Substitutions in a minibinder against a DUF3006 family protein

The surface this binder covers, on a DUF3006 family protein from Bacillales, has two parts: a helix that displays hydrophobic side chains among charged ones, and a neighboring patch of strands and loops bearing acidic residues. All structures and binding effects described here are computed, and none is measured in a laboratory.

Target sequence: MTMEKIRGIIDRFEGELAVVEIEGVTKDFDKSIFPESAEPGDFVEIEGDIVTILEDETEKRRKEIQDLMDELWED

Starting binder, 85 residues: SRLRRILRIIVRIFKLLVGGFDPELYERLERIENRIDSFSESEIRSKLSELQEEFKNNERLRNALANYFGEKAVDMIDEKFKEVQ

The two are predicted to dock like this:
Amino acid sequence: MTMEKIRGIIDRFEGELAVVEIEGVTKDFDKSIFPESAEPGDFVEIEGDIVTILEDETEKRRKEIQDLMDELWED
Amino acid sequence: SRLRRILRIIVRIFKLLVGGFDPELYERLERIENRIDSFSESEIRSKLSELQEEFKNNERLRNALANYFGEKAVDMIDEKFKEVQ
């Protein structure tokens, strides 16, 4: 049986739940399946009970936005 | 022009924040970016006002920025819009 892979962005943590936005809709997951290092704003891939932080994608996007923010304030 | 540069940067920031979560807004931003070099100064100011209103009223967009860099970053963008008014 093939487990479905889904990608989303962690919106927030509420108590024992992780709220993840997937294709424009939020869905609640058990916080316990997430790595302790997971933070709001992280890109994740979820397959069953396995959550992988997409660190390269997360850091790349953050750096792109940071560089643009820096450029905006150079005026 | 300074305003054109600012508009271009804000559009790119917003595109990165929106991603696939608001395809209508993303498409609007793409249209602005594609035509930005042809805009007159009055058109640039109109688009900046349009984006300021969107940022003010779009809680998801504001939350996305806050998730990356905290509420201070949201305040910085609000201040930049006020500066160019």

At the start, binder helix 1 lies along the target helix from R61 to L72. Helix 4 meets target R62, I65 and Q66 and reaches E21 on a strand, while helix 5 covers target M69, L72 and W73. Each variant is made from, and compared with, the parent, meaning the best design so far. Substitutions are always in the binder and carry forward only when the variant improves on the parent.

Q: Does Y to H at position 68 leave the binder better or worse than the parent?

A: Neither; predicted binding looks about equal. This helix 4 tyrosine rests against target R61, R62 and I65, whereas histidine only grazes target G41 and R62. Binder I77 also loses target M69. The contacts do not explain why these losses cost so little.

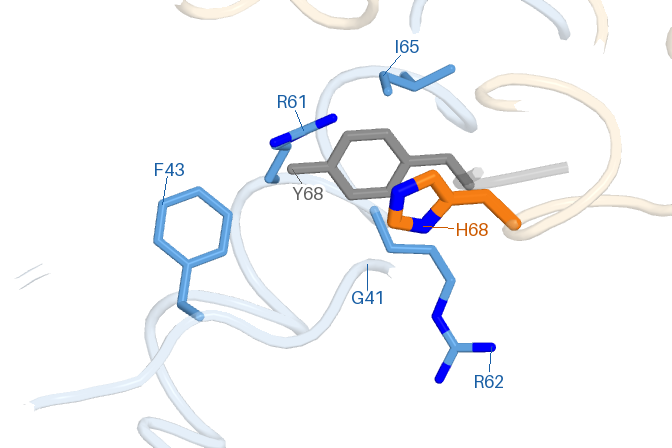
Y to H at position 68, with the old side chain gray, the new one orange, and target G41, F43, R61, R62 and I65 blue. These views use one predicted model apiece and draw its polar contacts as dashes; only those that persist from model to model count as bonds in the text.

Q: Suppose I to A at position 9 is introduced. What happens to binding?

A: Probably little change, the prediction says. Isoleucine on helix 1 touches target L68, E71 and L72, and alanine keeps only L72. The extra reach appears dispensable.

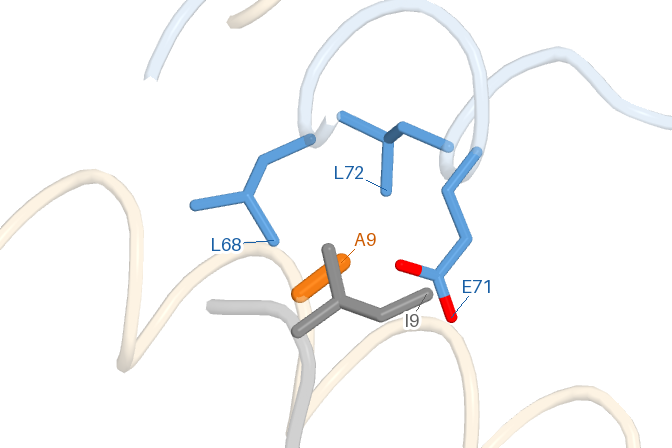
I to A at position 9, beside target L68, E71 and L72.

Q: Is the variant with I to V at position 13 and M to F at position 76 a better binder than the parent?

A: No, they are predicted to be on par. Valine on helix 1 retains target L68 and M69. On helix 5, phenylalanine adds target M69 and L72 to methionine's contact with W73. Binder I10, L17 and K80 each lose some packing, so gains and losses may cancel.

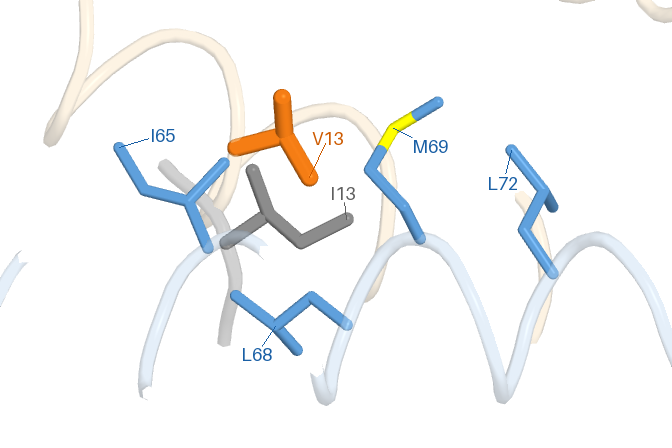
I to V at position 13, with target I65, L68, M69 and L72.

Q: Is I to V at position 10, together with A to I at position 73, harmful or helpful?

A: Neither, as modelled. Valine on helix 1 meets target L72 just as isoleucine does. On helix 5, the new isoleucine settles against target M69, which alanine only brushes, but the pair brings no evident benefit.

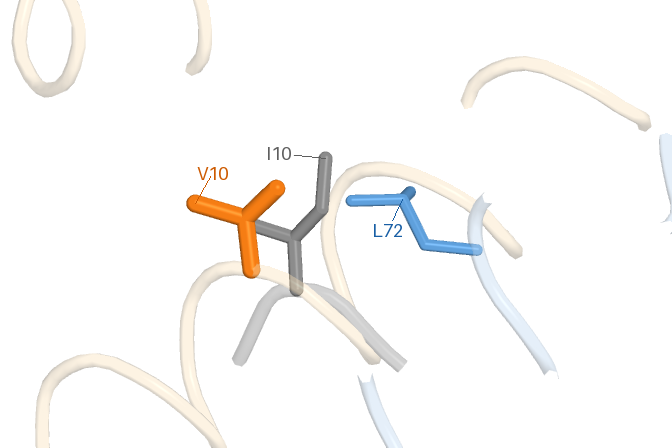
I to V at position 10, next to target L72.

Q: Does L to W at position 16 leave the binder holding the target more or less tightly than the parent does?

A: Less tightly, by prediction. This helix 1 leucine lies against target R61, E64 and I65. Tryptophan keeps the backbone hydrogen bond to R61 but loses E64, and binder Y68 trades target R61 and R62 for G41. The large ring plausibly crowds its neighbors.

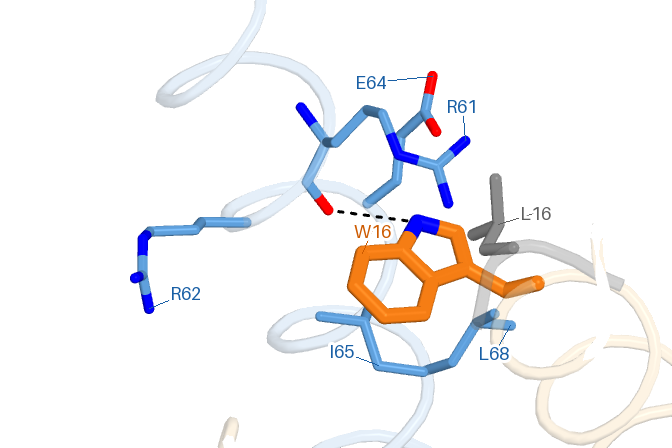
L to W at position 16, among target R61, R62, E64, I65 and L68.

Q: Suppose the binder takes F to M at position 21. What follows?

A: Little change is expected. In this loop, phenylalanine touches target I9 and E21. Methionine touches target D11 and E21 and adds a backbone hydrogen bond to E21, while binder N67 loses target P40. It looks like an even trade.

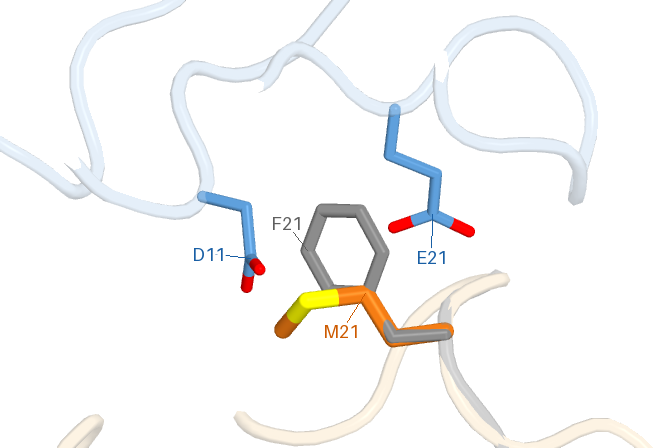
F to M at position 21 near target D11 and E21, with the old binder laid onto the new pose.

Q: Does I to L at position 9 give a better binder than the parent?

A: No, the two are computed to be level. Leucine keeps target E71 and L72 and gives up L68. As with alanine, the exact shape here seems to matter little.

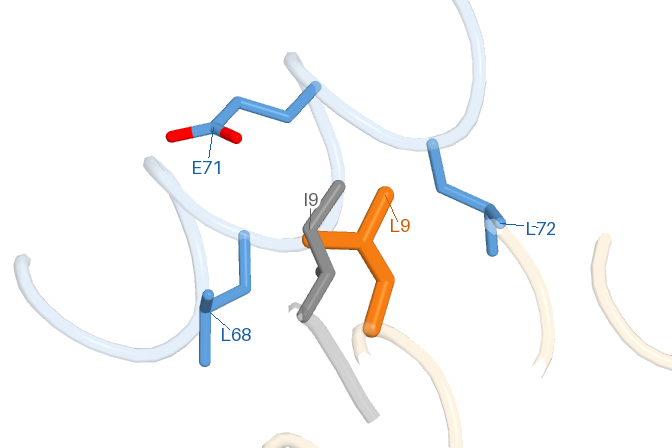
I to L at position 9, facing target L68, E71 and L72.

Q: Is F to Q at position 69 harmful or helpful?

A: Helpful, the prediction indicates, and this variant becomes the parent. Phenylalanine on helix 4 presses against target R62, I65 and Q66. Glutamine keeps the latter two and hydrogen-bonds to the backbone of R62. Either that bond or a slimmer, more flexible side chain could account for the gain.

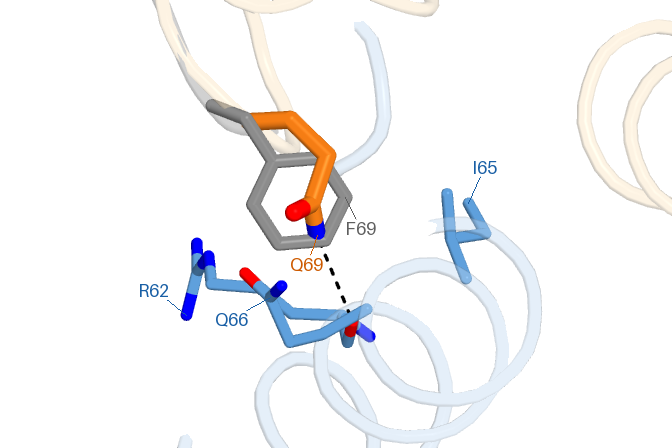
F to Q at position 69 near target R62, I65 and Q66, with the old binder laid onto the new pose.

Q: With F to M at position 21 and A to R at position 64, does the binder fare better or worse than the parent?

A: Better in the prediction, so both substitutions carry forward. Methionine replaces phenylalanine's packing against target D11 and E21 with a backbone hydrogen bond to E21. On helix 4, alanine has no lasting contact, whereas arginine forms a salt bridge with target E21. Methionine alone is neutral in the earlier parent, which suggests that the charge pair helps, though the two may cooperate.

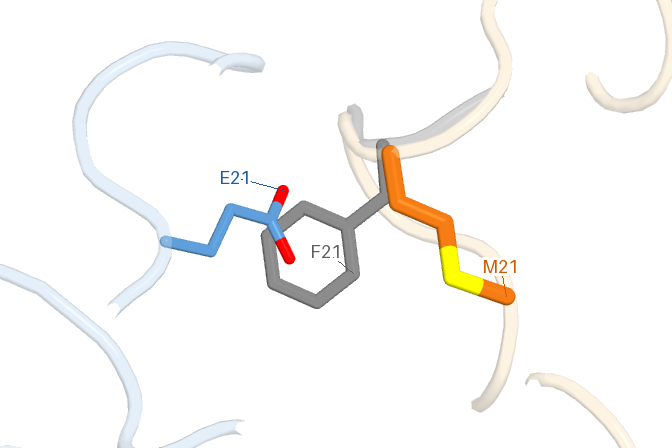
F to M at position 21 near target E21, with the old binder laid onto the new pose.

Q: Suppose L to R at position 17 and G to Y at position 20 are introduced. How does binding respond?

A: It is predicted to weaken greatly. Arginine on helix 1 touches target I65, as leucine does. The loop glycine skims target E21 and G24, but tyrosine finds no stable partner. Binder L16 and Y68 lose hydrogen bonds, and binder R60 loses its salt bridge to target D11. A charge beside a hydrophobic residue, or the loss of glycine's flexibility, could be responsible.

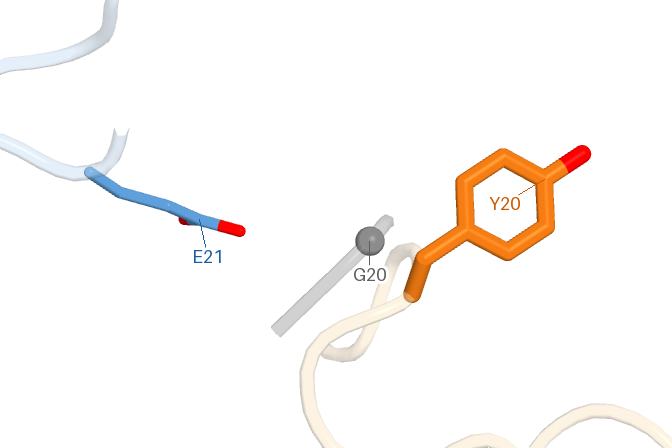
G to Y at position 20, with target E21.

Q: Is the version with M to I at position 21 and Y to D at position 68 a better binder?

A: No, it is a poorer one as modelled. Isoleucine keeps the backbone hydrogen bond to target E21 and adds packing there. Tyrosine contacts target G41, R61, R62 and I65, but aspartate retains only R62 and loses the hydrogen bonds. A short, charged group may suit this partly hydrophobic site badly, although neither substitution is tested alone.

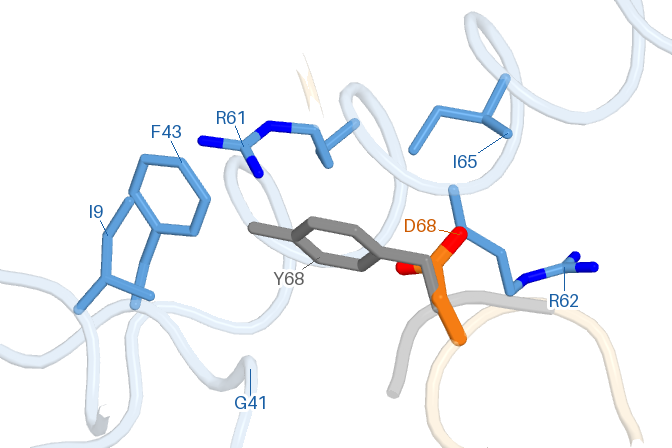
Y to D at position 68, among target I9, G41, F43, R61, R62 and I65.

Q: Does Q to L at position 69 harm or help?

A: Neither, by computation. Leucine gives up the hydrogen bond to target R62 but lies against R62, I65 and Q66, and binder E79 gains target W73. The bond thus seems optional, and glutamine's advantage over phenylalanine may come from shedding the ring.

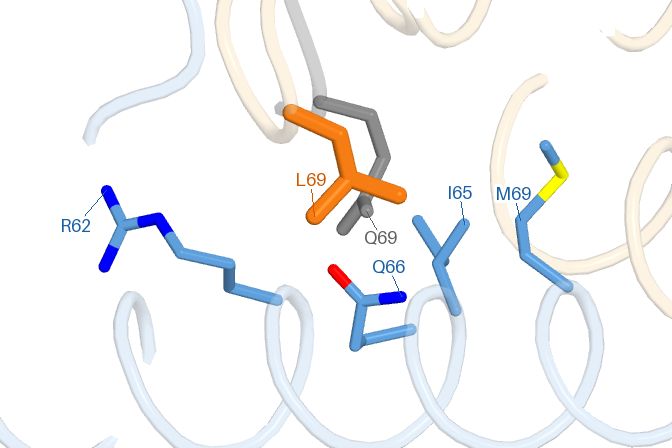
Q to L at position 69, beside target R62, I65, Q66 and M69.

Q: Do I to V at position 13 and L to Y at position 16 leave the binder better or worse than the parent?

A: Worse, according to the prediction. Valine keeps target L68 but loses M69. Tyrosine retains leucine's contacts and adds target L68, so more contact need not mean a better fit. The tryptophan result casts suspicion on a ring at position 16, but valine may share the blame.

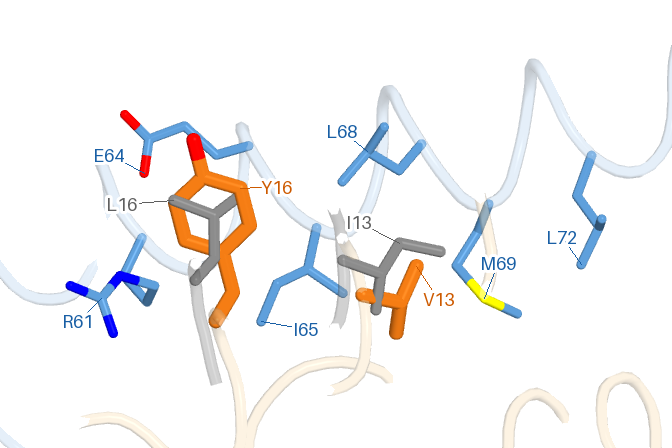
L to Y at position 16 and I to V at position 13, with target R61, E64, I65, L68 and M69.

Q: Suppose I to T at position 9 comes with N to R at position 63. What happens?

A: Binding is expected to improve, and both enter the parent. Threonine preserves the contacts with target L68, E71 and L72. On helix 4, arginine replaces an asparagine with no persistent contact and forms a salt bridge with target D11, despite the like charge of target R12 nearby. Binder R60 loses its own bridge to D11, while binder N67 gains a hydrogen bond to that residue's backbone. This rearranged network is a plausible cause, but neither substitution is isolated.

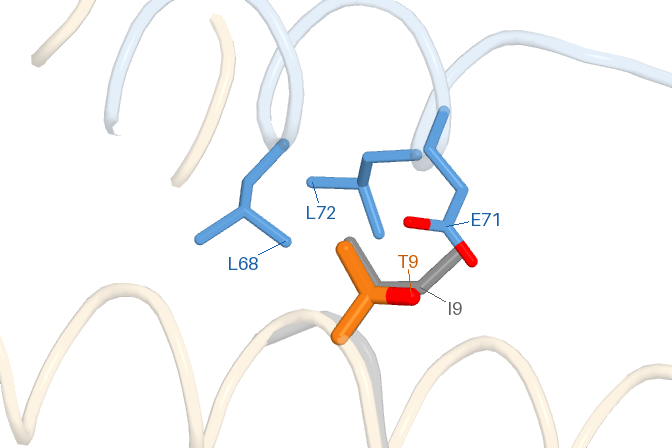
I to T at position 9, alongside target L68, E71 and L72.

Q: Does Y to F at position 68 make a better binder than the parent?

A: Yes, it is predicted to bind better and becomes the parent. Removing the hydroxyl costs a hydrogen bond to the backbone of target G41, yet the ring keeps G41, R61, R62 and I65 and adds target F43. Binder R60 also gains polar contacts with target E21 and G24, while binder R64 loses a bridge to target D11. A wholly nonpolar ring may seat more comfortably here.

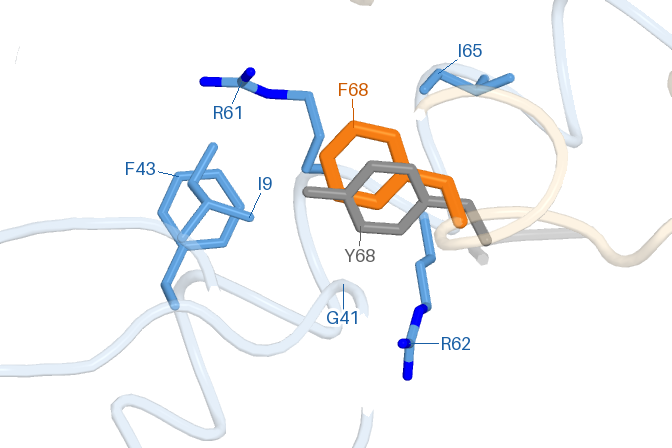
Y to F at position 68, among target I9, G41, F43, R61, R62 and I65.

Q: Is pairing Q to L at position 69 with K to F at position 80 harmful or helpful?

A: Neither, the modelling suggests. Leucine again exchanges the hydrogen bond to target R62 for packing. On helix 5, phenylalanine covers target L72 and W73 as lysine does, without lysine's bond to the L72 backbone. Nonpolar contact may make up for the missing bonds.

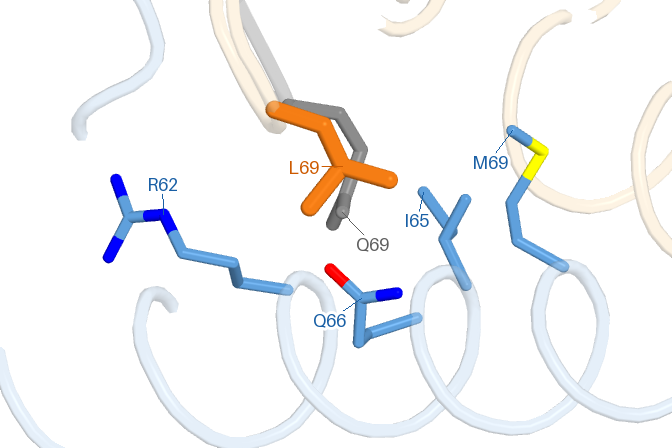
Q to L at position 69, with target R62, I65, Q66 and M69.

Q: With I to V at position 77 and E to Q at position 79, does the variant bind better or worse than the parent?

A: Neither; binding is computed to be about equal. These helix 5 positions keep their respective partners, target M69 and W73. Shortening one side chain and neutralizing the other appears tolerable.

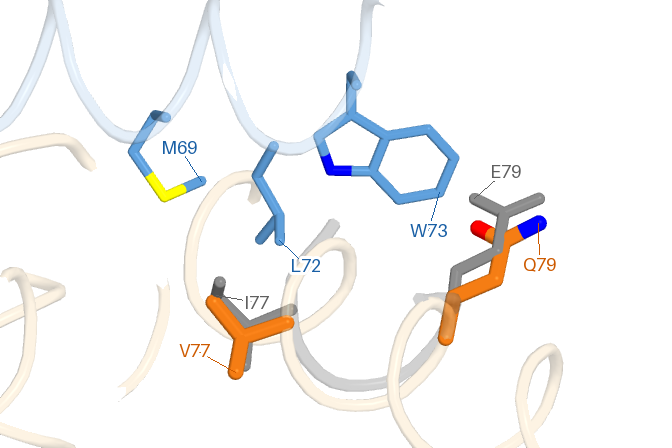
I to V at position 77 and E to Q at position 79, near target M69, L72 and W73.

Q: Suppose E to T at position 79 is introduced. What becomes of binding?

A: Hardly any change is predicted. Threonine touches target W73 as glutamate does, so the negative charge seems unnecessary. Binder T9 loses target E71 without evident cost.

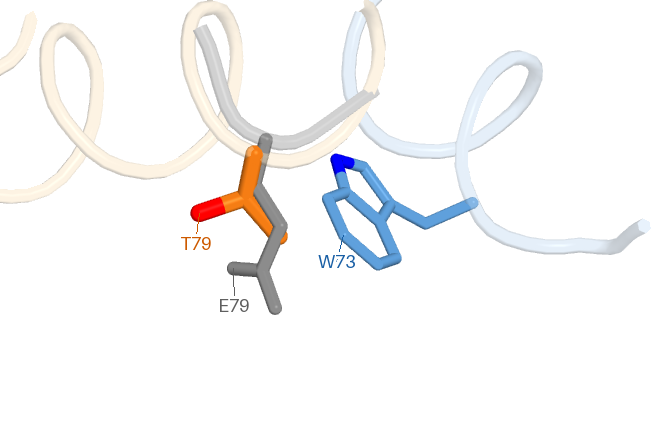
E to T at position 79, next to target W73.

Q: Is the variant with I to W at position 13 a better binder than the parent?

A: No, it is predicted to be poorer. Tryptophan still meets target L68 and M69, but binder I6, Q69 and M76 lose target L72, Q66 and M69, respectively. New contacts, including a salt bridge from binder R12 to target E71, do not compensate. The bulky ring probably disturbs the surrounding fit.

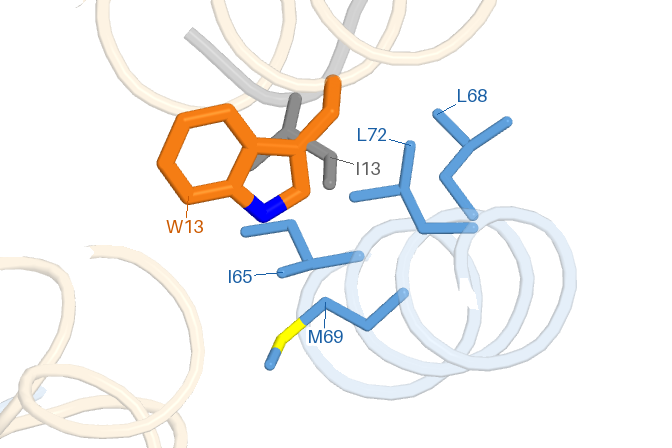
I to W at position 13, facing target I65, L68, M69 and L72.

The best design overall is predicted to bind far better than the start. It carries I to T at position 9, F to M at 21, N to R at 63, A to R at 64, Y to F at 68 and F to Q at 69.

Final binder: SRLRRILRTIVRIFKLLVGGMDPELYERLERIENRIDSFSESEIRSKLSELQEEFKNNERLRRRLANFQGEKAVDMIDEKFKEVQ

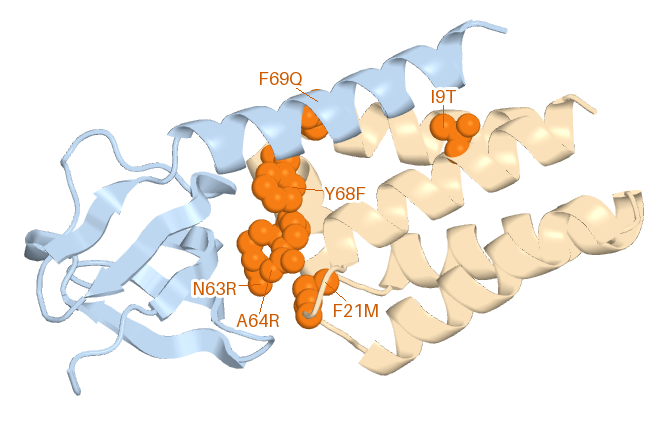
The whole final complex, with the target pale blue, the binder pale orange, and side chains that differ from the start as orange spheres.

Against the target helix, the predictions favor medium-sized aliphatic side chains on binder helix 1: I13 against target L68 and M69, and L16 against target R61, E64 and I65. Binder I6, I10, M76, I77 and K80 extend the cover over target M69, L72 and W73, though added hydrophobic bulk on helix 5 shows no clear benefit. Binder positions 9 and 79 accept varied side chains.

On binder helix 4, the predictions favor phenylalanine at 68, reaching target G41 and F43, and glutamine or leucine at 69. Arginines at 63 and 64 complement target D11 and E21, although each arrives with another substitution. The predictions argue against large aromatics at binder positions 13 and 16, phenylalanine at 69, aspartate at 68 combined with isoleucine at 21, and above all arginine at 17 combined with tyrosine at 20.